The target is a CRM domain-containing protein.

Target sequence: MIIKGKKNSFLRGKAQTIKPLIQIGHEGLSDNLLDQIELQVNKNELIKISLLQNTMVDANGLIDALTEFDDQIVPVQTIGSKVVIYKKAPKIKNRKISLELEKI

Starting nanobody (VHH), numbered sequentially along the chain: QGQLVESGGGLVQPGGSLRLSCADAGDTIGKFLSAWYRQAPGKERELVARILSLGITSYADFVKGRFTISRDNAKSTLYLQMNSLKPEDTAMYYCARGKSRSKDNYYWGQGTRVTVSA

Modelled complex:
Amino acid sequence: MIIKGKKNSFLRGKAQTIKPLIQIGHEGLSDNLLDQIELQVNKNELIKISLLQNTMVDANGLIDALTEFDDQIVPVQTIGSKVVIYKKAPKIKNRKISLELEKI
Amino acid sequence: QGQLVESGGGLVQPGGSLRLSCADAGDTIGKFLSAWYRQAPGKERELVARILSLGITSYADFVKGRFTISRDNAKSTLYLQMNSLKPEDTAMYYCARGKSRSKDNYYWGQGTRVTVSA
């Protein structure tokens, strides 16, 4: 799934004010870490992930793993060592950013 | 579109080992998520092990360290090494390939039978 145009610009704007929620270090990706990322994106809809300096995981590899893991995850942006992803929350109570996207 | 062909099944005594293979004529092992599922008579098909394109593996709880999923990208082949086999492992074993963990768009092999009995 790809979000284009004004909706993507909106998400990138929102991402400037959020802090990394998850950090990926030397141990790299694991099934447990992917589960943790899924839990966070299901709740917050837009999250930032930091790739620490000693990680063997690059941004493209992370995005590939995440979209395989959950095909509703949308890559929004990569800036330096930070990757931003979006997912519409499955629970209605957590839908905040997704509701704003509908207005665009 | 590739076809998935499983092999390596058979009759084995409890405690024995088998190595299942899945050849992908479409040469997509390593480019997509791959998995082993099994189906016992009268039961629904259940995940055994999964490997993502990047190599991250996961296992069903019942595996308990007895099985190992692996792949050989050069041969476009997926493997399942099964050790310490139990009668409850008796099932038809299927190779699957998909773009994500959602099995709605999986391509399935025809299966290979594993029978574990004294």

All structures and changes in binding described here are computational predictions rather than experimental observations.

## Variant 1: R101L

R101L places leucine in the binder's CDR3, where arginine forms a salt bridge with target E38, hydrogen-bonds to the backbone of target E68 and F69, and rests against F69. In terms of binding the target, R101L presumably makes the binder inferior to the starting design, which remains the incumbent, or best design so far. The variant cannot be placed reliably on the target, so its contacts are unknown, but leucine lacks the polar head that arginine uses here.

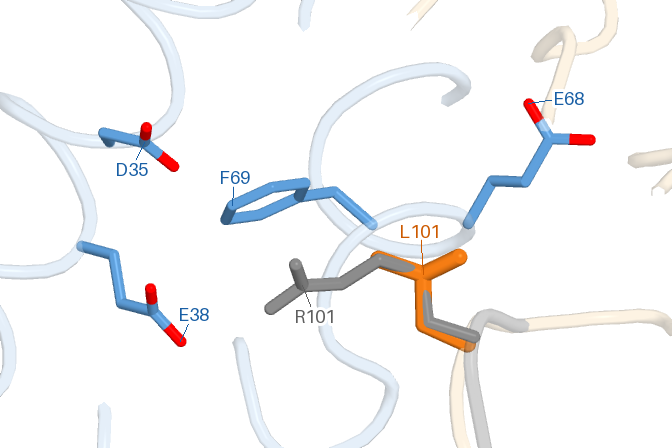
Binder mutation R101L beside target D35, E38, E68 and F69, with the old side chain gray, the new one orange and target residues blue. These views use one predicted model apiece and draw its polar contacts as dashes; the discussion ignores those that don't recur across predictions.

## Variant 2: S102N

S102N lengthens a CDR3 side chain that only grazes target D71. Were the binder to take on S102N, the predicted result would be a large improvement in binding. The asparagine hydrogen-bonds to D71, probably because its amide reaches a carboxylate that serine is too short to engage well. This variant becomes the incumbent.

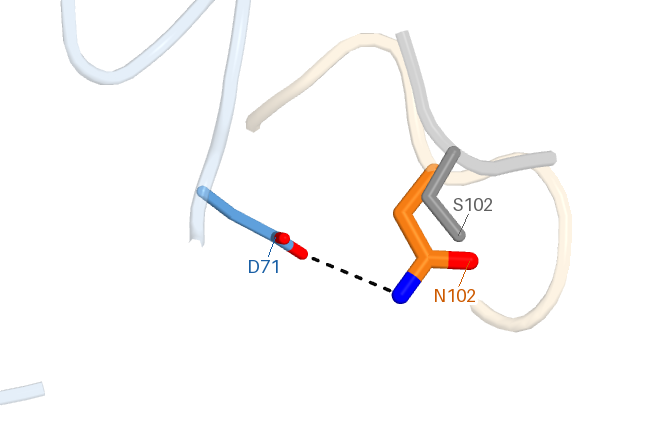
Binder mutation S102N beside target D71.

## Variant 3: S53Y

S53Y introduces an aromatic ring into CDR2, where serine holds target E68 through both a backbone and a side-chain hydrogen bond. Owing to S53Y, the modelled complex weakens, and serine is retained. Tyrosine keeps only the backbone bond, while binder K31 gains a salt bridge with target D64. The lost bond need not be the cause, as the ring may simply be too bulky for this position.

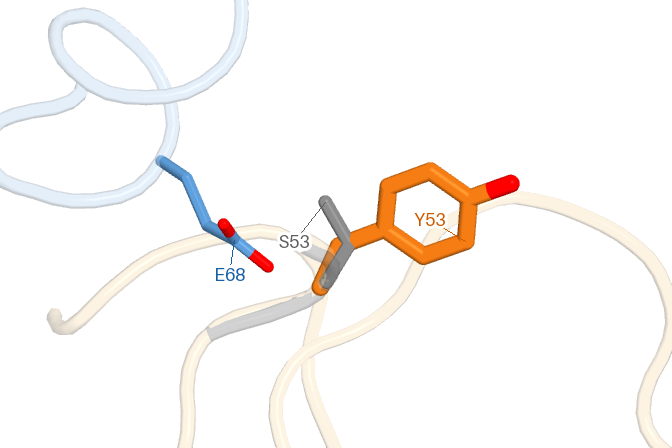
Binder mutation S53Y beside target E68.

## Variant 4: S53T

S53T adds a methyl group to the same serine, preserving the hydroxyl that bonds to target E68. In predicted binding, S53T leaves the binder on par with the incumbent, and it is not adopted. Threonine reproduces the hydrogen bonds of serine, which suggests that the methyl is accommodated but contributes little.

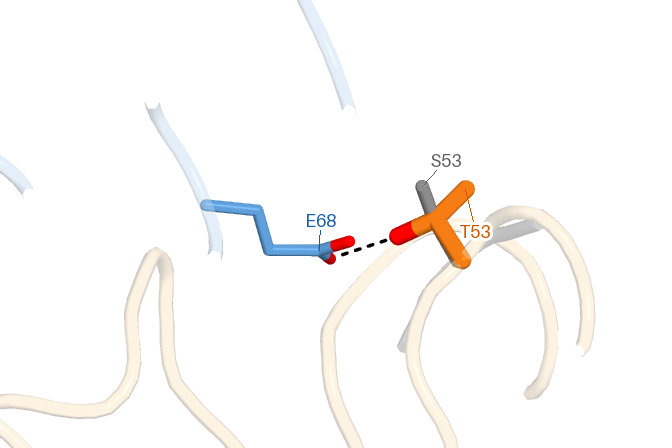
Binder mutation S53T beside target E68.

## Variant 5: K99I

K99I replaces a CDR3 lysine, in marginal contact with target E68, with a branched hydrophobic residue. Were the binder to take on K99I, a loss of binding would be expected, so lysine stays. Isoleucine merely brushes target T67 and E68. These contacts explain little, but removing a positive charge may reduce longer-range attraction to this acidic surface.

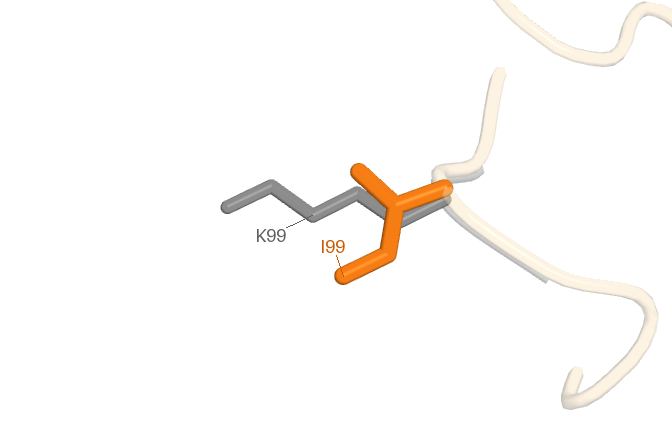
Binder mutation K99I, with no target residue close enough to be drawn.

## Variant 6: K99H

K99H exchanges the same lysine, at the fringe of target E68, for an imidazole. Owing to K99H, the complex is predicted to weaken, and the incumbent stands. Histidine makes only faint contact with target T67 and E68, and binder L52 no longer lies against E68. Because histidine is mostly uncharged at neutral pH, the result is consistent with a need for charge that polarity alone cannot meet.

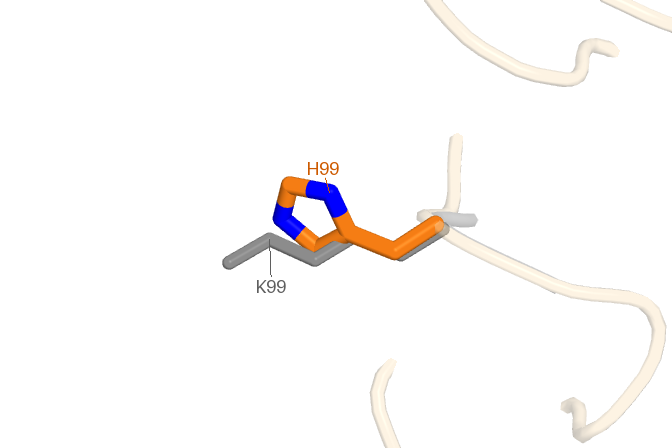
Binder mutation K99H, with no target residue near enough to appear.

## Variant 7: S100T

S100T adds a branch to the CDR3 serine that nestles against target E68 and D71 and hydrogen-bonds to D71. In terms of binding, S100T is predicted to make the binder far inferior to the incumbent, and it is discarded. No dependable arrangement of the complex emerges. Since threonine still carries a hydroxyl, a plausible inference is that its methyl crowds a close fit or distorts the loop.

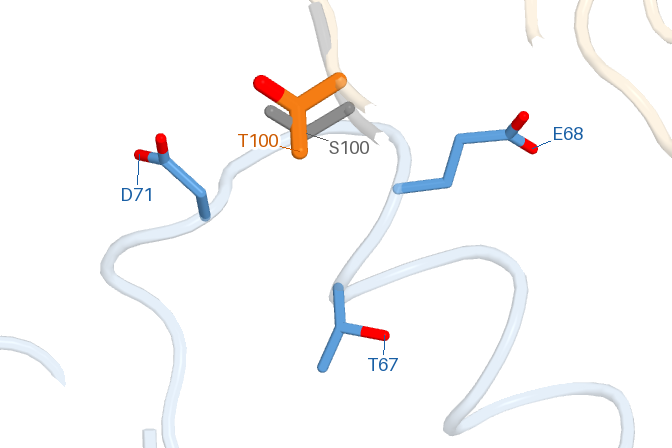
Binder mutation S100T beside target T67, E68 and D71.

## Variant 8: L33Y

L33Y enlarges a CDR1 leucine that, in the incumbent, scarcely meets target E68. Were the binder to take on L33Y, the computed result would be a large loss of binding, so leucine is kept. Yet tyrosine lies against E68 and makes a backbone hydrogen bond to it, while target D31 gains a salt bridge with binder R50 and a hydrogen bond with binder S58. These added contacts do not explain the loss; the ring may strain the neighbouring loops.

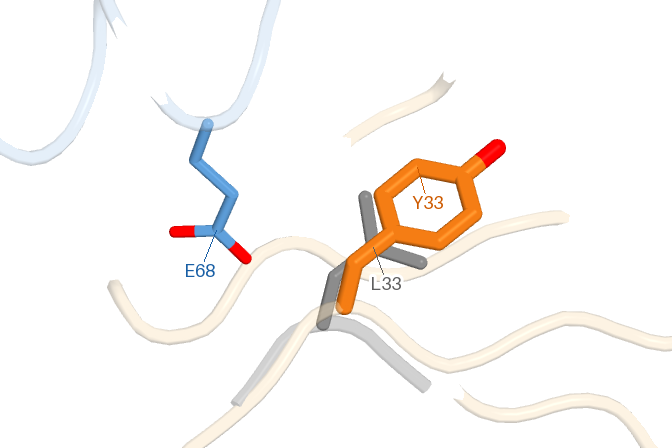
Binder mutation L33Y beside target E68.

## Variant 9: S58A

S58A removes the hydroxyl from a CDR2 serine that sits against target D31. Owing to S58A, the modelled complex strengthens, and the mutation joins S102N in the incumbent. Alanine maintains the contact with D31, and binder R50 now forms a salt bridge with that aspartate. The smaller side chain may ease the approach of the arginine, although the same bridge accompanies L33Y and so cannot guarantee a gain.

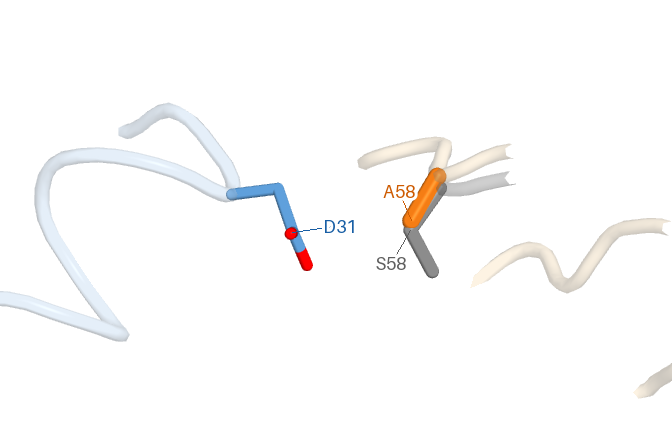
Binder mutation S58A beside target D31.

## Variant 10: R50G

R50G removes the CDR2 side chain that now pairs with target D31. As regards binding the target, R50G presumably makes the binder far inferior to the incumbent, and arginine stays. Glycine has no persistent contact with the target. Loss of the salt bridge is the simplest explanation, though added backbone flexibility may also loosen CDR2.

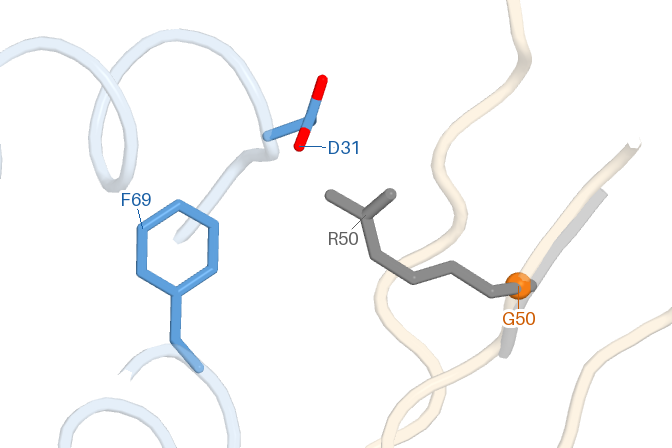
Binder mutation R50G beside target D31 and F69.

## Variant 11: S100K

S100K puts a long, positively charged residue in place of the CDR3 serine that adjoins target E68 and bonds to target D71. Were the binder to acquire S100K, the expected result would be a severe loss of binding, and the incumbent is unchanged. As with threonine, the binding geometry is left uncertain. Lysine complements the nearby carboxylates in charge, so the two results together point to size as the likely constraint.

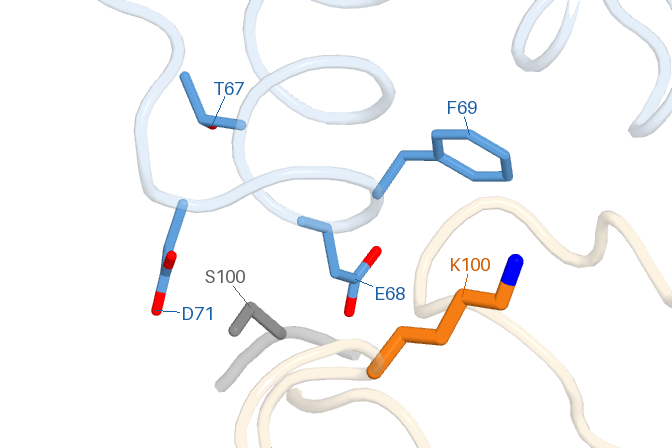
Binder mutation S100K, with the variant laid onto the earlier design's pose, beside target T67, E68, F69 and D71.

## Variant 12: S53T with A58 present

S53T recurs, now in the S58A/S102N background, where the CDR2 serine still hydrogen-bonds to target E68. With S53T, the complex is predicted to hold about as firmly as before, and serine is retained. Threonine again preserves the backbone and side-chain bonds, suggesting that the change at binder position 58 has little bearing on this site.

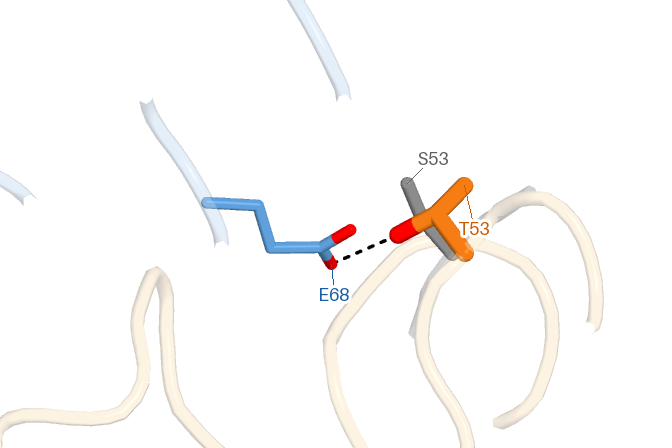
Binder mutation S53T in the S58A/S102N background, beside target E68.

## Variant 13: R101T

R101T shortens and neutralises the CDR3 residue that bridges to target E38 and engages target E68 and F69. In predicted binding, R101T leaves the binder far behind the incumbent, and it is rejected. Threonine keeps the hydrogen bonds to the backbone of E68 and F69 and still leans on F69, but the salt bridge disappears. The reach to E38 therefore seems an important part of what arginine supplies.

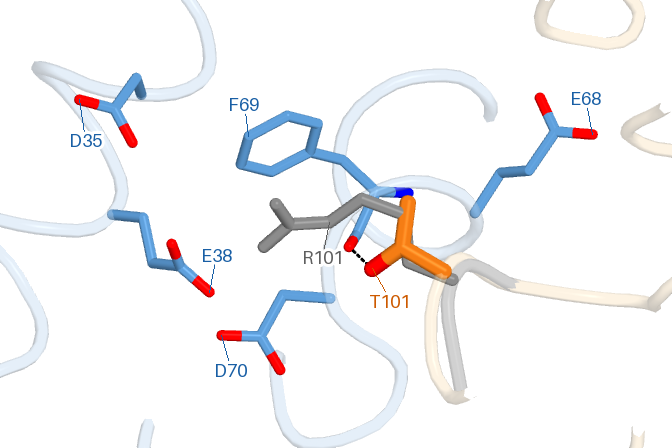
Binder mutation R101T beside target D35, E38, E68, F69 and D70.

## Variant 14: S53N

S53N substitutes an amide for the CDR2 hydroxyl that bonds to target E68. Were the binder to take on S53N, essentially no change in binding would be expected, and the incumbent stays. Asparagine retains only the backbone hydrogen bond, just as tyrosine does. The side-chain bond thus appears dispensable, which makes bulk the likelier reason for the tyrosine result.

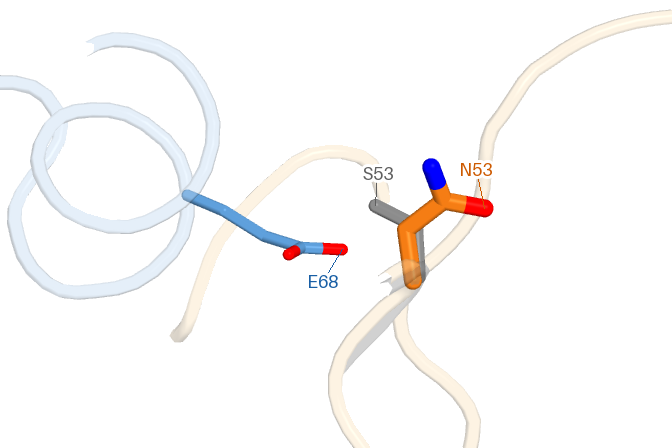
Binder mutation S53N beside target E68.

## Variant 15: R101K

R101K conserves the charge of the CDR3 arginine that contacts target E38, E68 and F69. Owing to R101K, the computed complex weakens greatly, so arginine remains. Lysine keeps the salt bridge, the backbone pairing with E68 and the packing against F69, but loses the hydrogen bond to the F69 backbone. Threonine and lysine each give up a different interaction, implying that the long, branched guanidinium side chain is needed to serve E38 and F69 together.

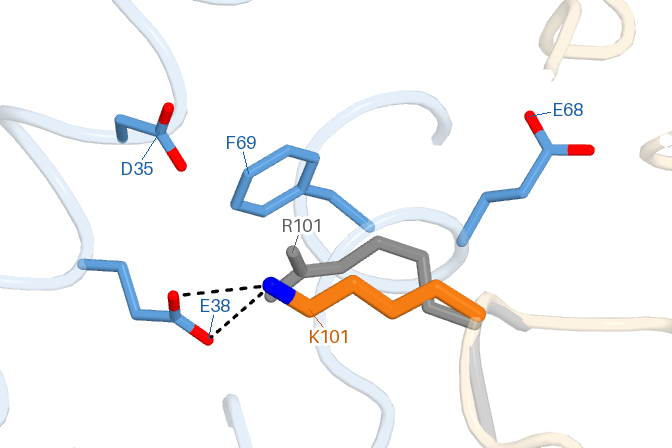
Binder mutation R101K beside target D35, E38, E68 and F69.

## Variant 16: K99R

K99R makes the reverse exchange at the CDR3 lysine that skims target E68. In terms of binding the target, K99R presumably puts the binder level with the incumbent, and it is not carried forward. Arginine touches target T67 and E68 as lightly as isoleucine and histidine do. Among these replacements, only the one that keeps a full positive charge is tolerated, supporting an electrostatic role.

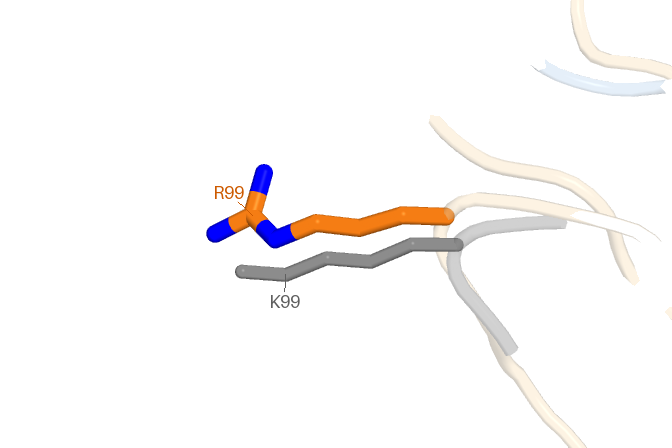
Binder mutation K99R, with no target residue close enough to be shown.

## Variant 17: I29S

I29S places a small polar residue in the binder's CDR1, where isoleucine has no lasting contact with the target. Were the binder to take on I29S, the predicted result would be an improvement in binding, and this variant becomes the incumbent. Serine makes no stable contact either, so the interface does not explain the gain. An indirect effect on the conformation of CDR1 is possible.

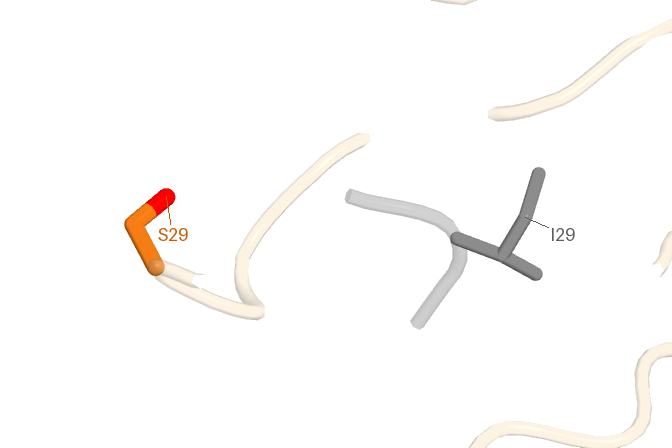
Binder mutation I29S, with the old binder laid onto the new pose and no target residue close enough to be drawn.

## The best design and the target's preferences

The highest-ranked design is I29S/S58A/S102N. It is predicted to bind far better than the starting nanobody, and its interface is modelled with confidence.

Final sequence: QGQLVESGGGLVQPGGSLRLSCADAGDTSGKFLSAWYRQAPGKERELVARILSLGITAYADFVKGRFTISRDNAKSTLYLQMNSLKPEDTAMYYCARGKSRNKDNYYWGQGTRVTVSA

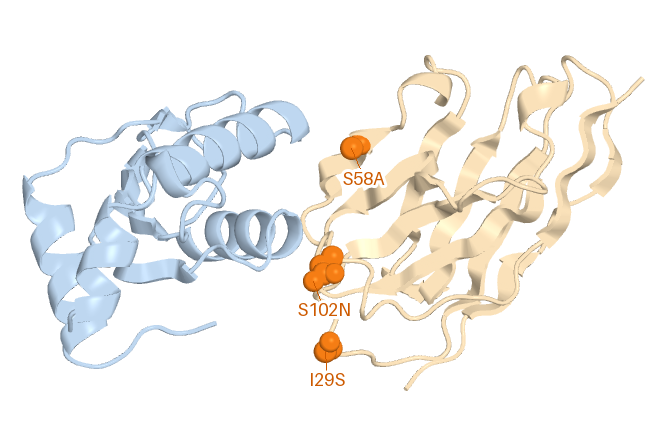
The whole final complex, with the target pale blue, the binder pale orange and the side chains that differ from the start as orange spheres.

The predictions favour a binder that meets this acidic, largely helical site with positive charges and well-placed hydrogen-bond donors. In CDR3, they favour arginine at 101 to span target E38, E68 and F69, together with a small serine at 100 and asparagine at 102, both bonded to target D71. Binder position 99 appears to need a positive charge, which lysine and arginine supply about equally well.

In CDR2, the favoured arrangement pairs binder R50 with target D31, with alanine alongside at 58, while position 53 accepts serine, threonine or asparagine. Binder L52 covers target A65 and E68, binder L54 meets target G61, and binder I56 lies across target L29, S30, D31 and L34. In CDR1, binder K31 forms a salt bridge with target D64, although neither it nor those hydrophobic residues are tested by mutation. Serine is preferred to isoleucine at binder position 29, for reasons that remain unclear.

The predictions disfavour enlarging binder S100, placing tyrosine at 33 or 53, removing the charge at 50 or 99, and replacing R101, even with lysine.